The target is a helix-hairpin-helix domain-containing protein from Actinomadura rubrisoli.

Target sequence: MVARRSSRRAEARQLAAADPMSAKQLGIGRRDLPGRSYDDGGLIDVNRVPAEIFTHFSGVTAEKAAHVIAVRTSLGGAFSSVEELMAMVELPPDLLDEVAEYAIIIR

Starting nanobody binder, numbered sequentially along the chain: EVQLVESGGGLVQAGGSLGLSCSASGLTFSSYSMGWYRQAPGKQREFVARITTSGTTYYADTVKGRFTISRDNAKNTVYLQMNSLKPEDTAVYYCSSTDSKYNFYWGQGTLVTVSS

Here is the predicted structure of the unmutated complex.
């Protein structure tokens, strides 16, 4: 069976839930890092990536991406959920499906 | 100095309803986004709901459809109506406010206990 990218995201999410330390060492969600060997299906670790990675979400400008970082910092460095990210950054509700598909929070 | 005071917490049976309120002082209330967070024993504080200055609302997936956030700018008060309560909603509920520079202000919390 040819693995689909959604299946790779699901596997990566399971690994991150079961073993957060290994997920972080594999670079799950770290599109910004070079040389990653694990294919996570395009996940974005919203608590670790730099501002420019947030522009990968549809319609998110560099200005809005900087806003995401400012809010993250004000929350003590971490969003607790995708819903918190959406609410505090005030992203349009129609982005929720895209953000939920790719965003990951690794404990 | 910003002060947020929650009230309305208490003991309620599963399936019941409870209304929380949060009175704000020391701020121009209409210029602040207001929200609710909760923290259950042994867990991290988690987002519940937020209402912006324009009245746009956001909810955590776990409460959507059961909880309603609203605000009354004339009374400097934000509300959280909680319906169809479940034991997993048991937590200390915190009111929050956020200014345009992302300074966060927190109340001292009100305990909600939902018994099965």
């Amino acid at each position: 069976m040819v693995a689909r990218r959604s299946s790779r995201r699901a596997e990566a999410r399971q690994l991150a839930a079961a073993d957060p330390m290994s997920a972080k060492q594999l670079g799950i969600g770290r599109r910004d890092l070079p040389g990653r060997s694990y294919d996570d299906g395009g996940l974005i670790d919203v608590n670790r990536v730099p501002a420019e990675i947030f522009t990968h979400f549809s319609g998110v400008t560099a200005e809005k991406a900087a806003h995401v970082i400012a809010v993250r910092t004000s929350l003590g460095g971490a969003f607790s959920s995708v819903e918190e990210l959406m609410a505090m950054v005030e992203l349009p509700p129609d982005l929720l499906d895209e953000v939920a598909e790719y965003a990951i929070i690794i404990r | 100095e910003v002060q947020l005071v929650e009230s309305g917490g208490g003991l309620v049976q599963a399936g019941g309803s409870l209304g929380l309120s949060c009175s704000a002082s020391g701020l121009t209330f209409s210029s602040y986004s207001m929200g609710w967070y909760r923290q259950a024993p042994g867990k991290q504080r988690e987002f519940v709901a937020r209402i912006t200055t324009s009245g746009t609302t956001y909810y955590a997936d776990t409460v959507k459809g059961r909880f309603t956030i609203s605000r009354d700018n004339a009374k400097n008060t934000v509300y959280l109506q909680m319906n169809s309560l479940k034991p997993e909603d048991t937590a200390v509920y915190y009111c929050s406010s956020t200014d345009s520079k992302y300074n966060f202000y927190w109340g001292q919390g009100t305990l909600v206990t939902v018994s099965s």

Every structure and binding outcome here comes from computation rather than experiment.

The first step is S33F, in the binder's CDR1, where the serine only grazes the target's E90. The S33F variant probably binds far less strongly than the starting design, which remains the baseline. It cannot be placed on the target with confidence. A bulky, nonpolar ring may be hard to accommodate beside the charged glutamate.

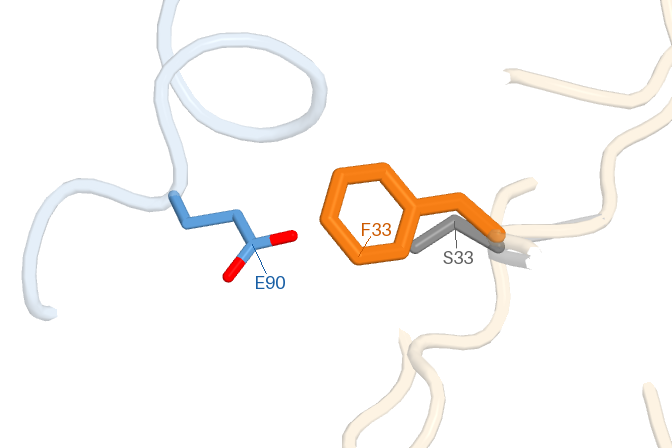
S33F laid onto the earlier design's pose near target E90, with the old side chain gray, the new one orange and target residues blue. Throughout, dashed lines are the polar contacts of just the one model drawn; the text follows the consensus of the predictions, so the two can differ.

Next is R50Q, in CDR2. The binder's arginine forms a salt bridge with the target's loop residue E90, hydrogen bonds to the backbone of A87, and lies against A87 and M88. For the R50Q variant, predicted affinity declines sharply, and the baseline stays. No reliable binding geometry emerges. Glutamine can still donate hydrogen bonds, but it is shorter and neutral, so the lost reach and charge are likely causes.

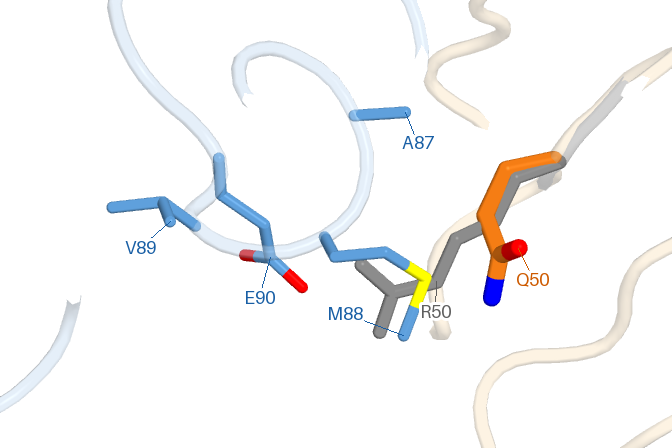
R50Q laid onto the earlier design's pose, with target A87, M88, V89 and E90.

Y58M replaces a CDR2 tyrosine that rests against the target's M86, A87 and E90. In silico, Y58M should lower affinity greatly, so the tyrosine is kept. The variant's position on the target is uncertain. Methionine is hydrophobic but flexible, and it presumably cannot stand in for a flat ring with a polar tip.

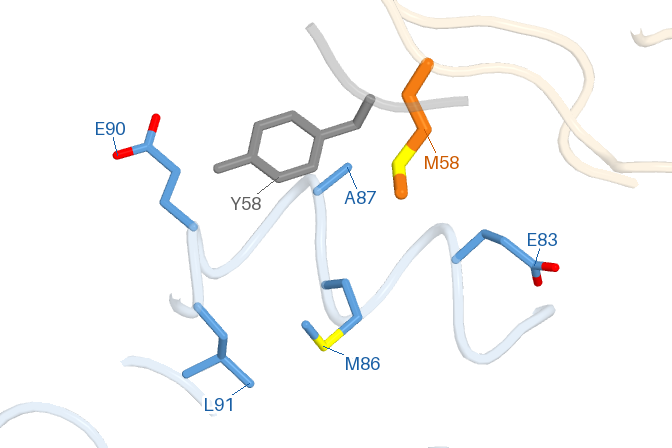
Y58M with target E83, M86, A87, E90 and L91.

Y58L puts leucine in place of the same tyrosine, against target M86, A87 and E90. For binding to the target, Y58L is predicted to be highly detrimental and is set aside. Again there is no dependable model of the complex. Two nonpolar side chains give the same result, suggesting that hydrophobicity alone is not enough here.

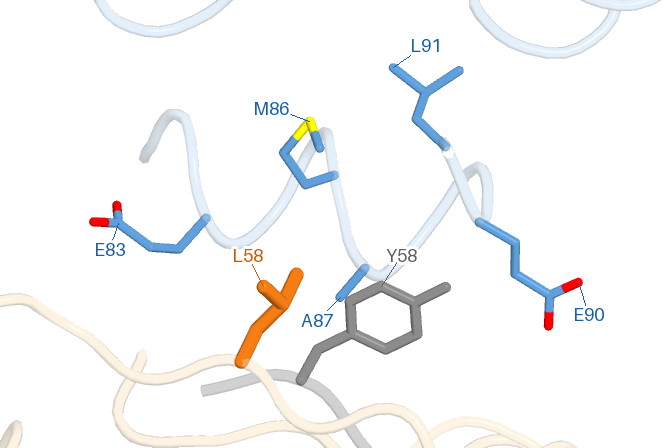
Y58L with target E83, M86, A87, E90 and L91.

T56I changes a CDR2 threonine that has no lasting contact with the target. This replacement strengthens predicted binding and becomes the baseline. The isoleucine just brushes the target's P93, while the binder's T98 loses its contact with M88. Isoleucine keeps threonine's branching next to the backbone but is longer and nonpolar, which may suit the proline ring. So light a contact makes this explanation tentative.

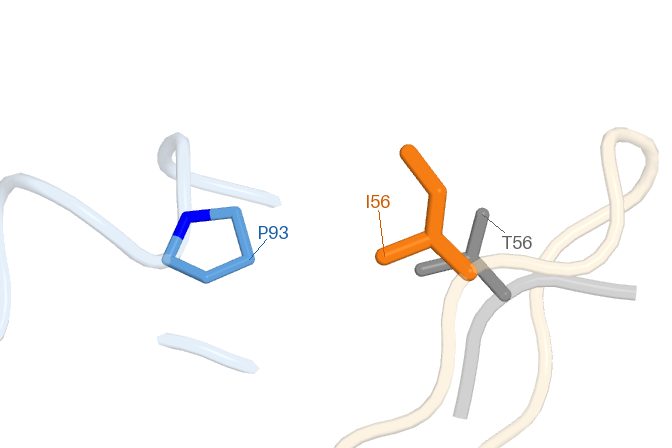
T56I with target P93.

Y58F removes only the tyrosine's hydroxyl. In the new baseline, the binder's Y58 lies against target M86, A87 and E90 and also hydrogen bonds to the backbone of L91. The Y58F variant probably binds much less strongly, and the baseline holds. It finds no trustworthy placement. Phenylalanine keeps the ring but cannot make that hydrogen bond, which points to the hydroxyl as important.

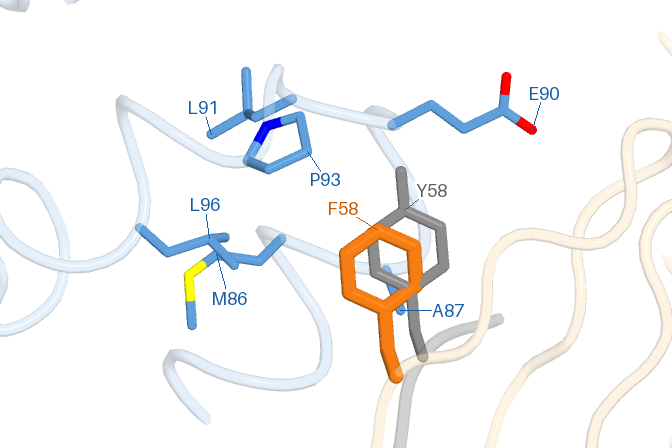
Y58F with target M86, A87, E90, L91, P93 and L96.

Y58W puts a larger aromatic group in place of the tyrosine that contacts target M86, A87, E90 and the L91 backbone. For the Y58W variant, computed affinity falls steeply, so it is not carried forward. How it would sit on the target is unresolved. Tryptophan has a hydrogen bond donor, but in a different position on a wider ring system, so it probably cannot reproduce tyrosine's fit.

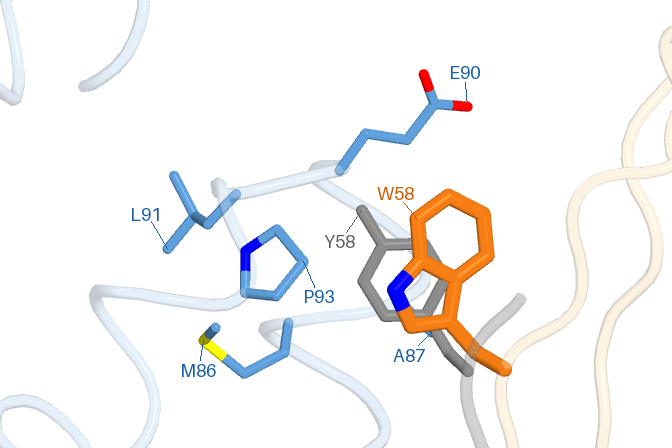
Y58W with target M86, A87, E90, L91 and P93.

S33N returns to CDR1, where the baseline's serine now hydrogen bonds to the target's E90. In silico, S33N should reduce affinity severely, and serine stays. The complex is no longer modelled with confidence. Asparagine is polar but larger than serine, so this result and S33F together suggest limited room beside E90.

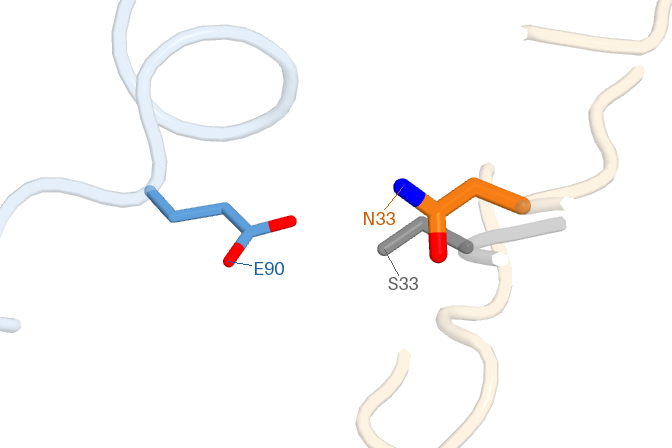
S33N with target E90.

F104N replaces a CDR3 phenylalanine that sits against the target's helical residues S74, L75 and M88. For binding to the target, F104N is predicted to be beneficial, and it joins T56I in the baseline. The asparagine gives up the ring's contacts and hydrogen bonds to the backbone of S74. Elsewhere, the binder's Y102 loses a backbone hydrogen bond to S74, and I56 settles against P93. The gain may come from the new polar contact or from a small shift across the interface, which shows that a contacting aromatic ring can be dispensable.

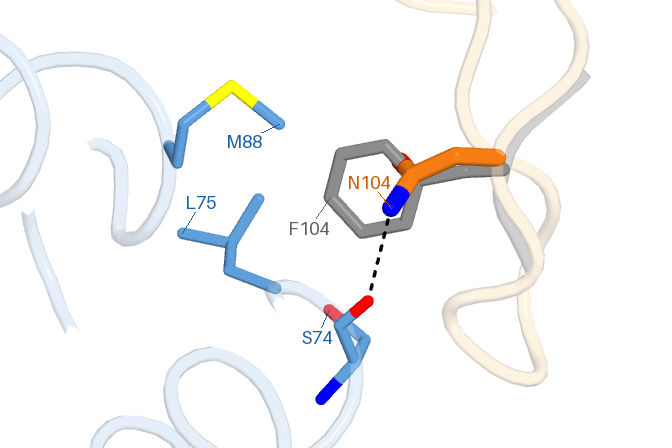
F104N with target S74, L75 and M88.

Y58W comes up again on this baseline, where the tyrosine rests on target M86, A87 and E90 and hydrogen bonds to the backbones of E90 and L91. The replacement greatly weakens predicted binding and is dropped. No convincing arrangement appears, so the change in CDR3 does not seem to make tryptophan easier to accommodate.

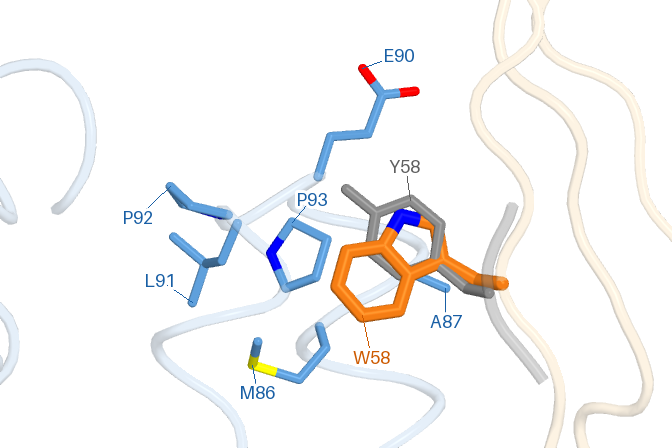
Y58W with target M86, A87, E90, L91, P92 and P93.

Y58F also recurs, replacing the tyrosine that lies on target M86, A87 and E90 and bonds to the E90 and L91 backbones. The Y58F variant probably binds far more weakly, leaving the baseline unchanged. This time the contacts can be read: the ring still meets M86, A87 and E90, but the hydrogen bonds are gone. This is the clearest sign that the hydroxyl matters in addition to the ring.

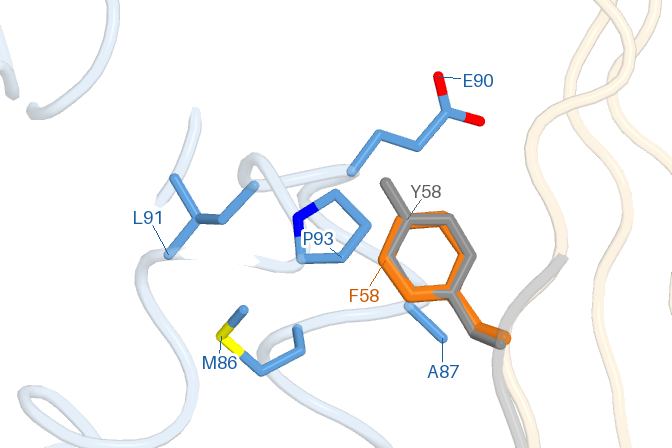
Y58F with target M86, A87, E90, L91 and P93.

R50F swaps the arginine that pairs with target E90, bonds to the A87 backbone and touches A87 and M88. For the R50F variant, modelled affinity drops a long way, so arginine is retained. The binder's placement becomes unreliable. Phenylalanine offers bulk and glutamine offers polarity, but neither supplies the long, positively charged side chain that E90 appears to favor.

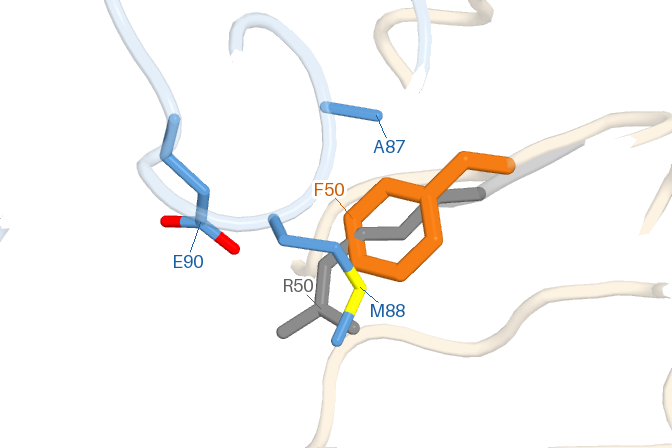
R50F with target A87, M88 and E90.

I56L exchanges the isoleucine resting on the target's P93 for its isomer. In silico, I56L should lower affinity, though less drastically, and isoleucine stays. Leucine still contacts P93, so the contacts alone do not explain the difference. Its branch lies one carbon farther from the backbone, which may fit the proline or the binder's own loop less well.

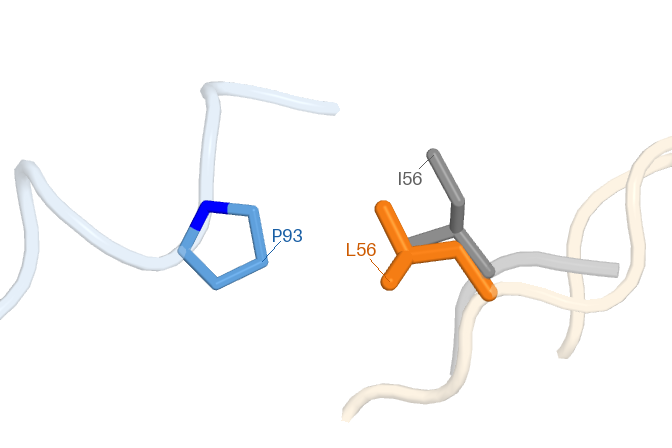
I56L with target P93.

Y58N puts a small amide in place of the tyrosine that covers target M86, A87 and E90 and bonds to the E90 and L91 backbones. For binding, Y58N is expected to be very detrimental, and the baseline stands. The variant has no well-supported position on the target. Asparagine can form hydrogen bonds, but it lacks the ring and is probably too short to reach the same partners.

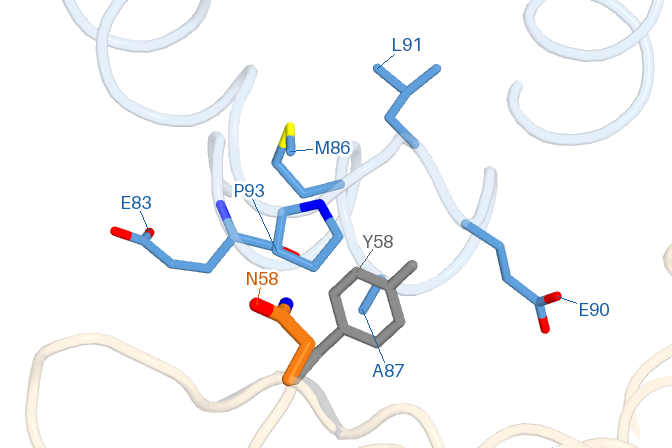
Y58N laid onto the earlier design's pose, with target E83, M86, A87, E90, L91 and P93.

T53S removes a methyl group from a CDR2 threonine that makes no persistent target contact. The replacement strengthens computed binding and enters the baseline alongside T56I and F104N. Serine has no stable contact either, although the binder's Y102 picks up a contact with the target's V71. The effect is presumably indirect, perhaps a subtle adjustment of the loops, and the contacts do not establish a cause.

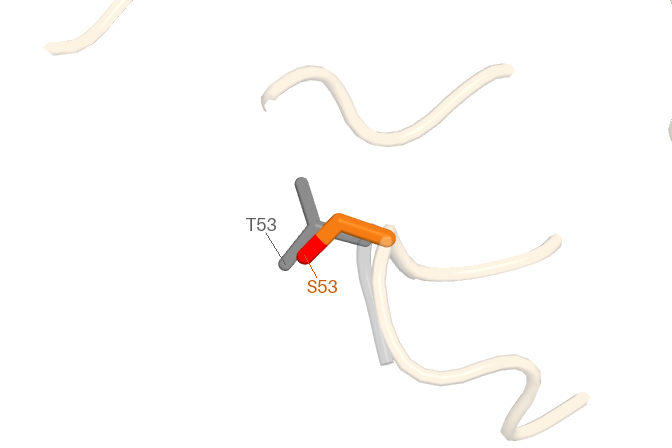
T53S, with no target residue close enough to be drawn.

Y58W is now made on this baseline, where the tyrosine lies against target M86, A87 and E90 and hydrogen bonds to the L91 backbone. The Y58W variant probably binds much less strongly and is not kept. Once more it cannot be positioned reliably. The same result on three baselines suggests a mismatch local to this position.

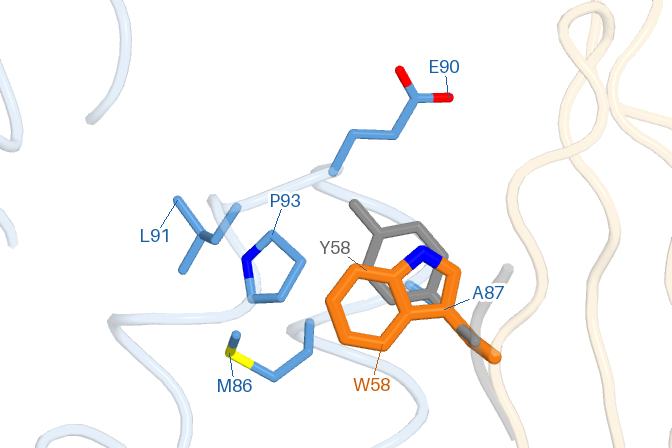
Y58W with target M86, A87, E90, L91 and P93.

The best design overall is T53S+T56I+F104N, which is predicted to bind far better than the starting nanobody and has a confidently modelled interface.

Final sequence: EVQLVESGGGLVQAGGSLGLSCSASGLTFSSYSMGWYRQAPGKQREFVARITSSGITYYADTVKGRFTISRDNAKNTVYLQMNSLKPEDTAVYYCSSTDSKYNNYWGQGTLVTVSS

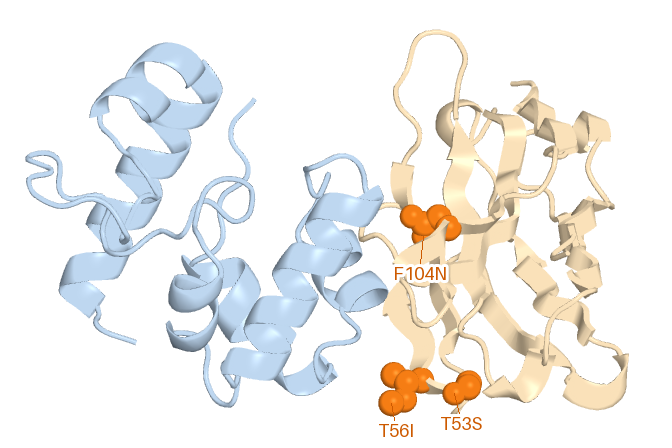
The whole final complex, with the target pale blue, the binder pale orange and the side chains that differ from the start as orange spheres.

The predictions favor a binder that closely matches the target's stretch from M86 to L91, especially E90. Binder position 50 calls for arginine, which pairs with E90 and hydrogen bonds to the A87 backbone. Position 58 calls for tyrosine, with its ring against M86, A87 and E90 and its hydroxyl available to the L91 backbone. Position 33 suits a small hydrogen bond donor, serine, beside E90.

Around this core, the predictions favor nonpolar isoleucine at binder position 56 against target P93, polar asparagine at 104 for the S74 backbone, and serine at 53, away from direct contact. The binder's Y37 and F47 meet the target helix around E84, T52 touches E90, and Y102 contacts H67, A70 and V71. These positions are never varied, so their preferences are unknown. The same holds for the binder's D61, which sits near the like charge of target E83.

The predictions argue against enlarging position 33, replacing the charged arginine at 50, using leucine instead of isoleucine at 56, and exchanging Y58, even for another aromatic residue.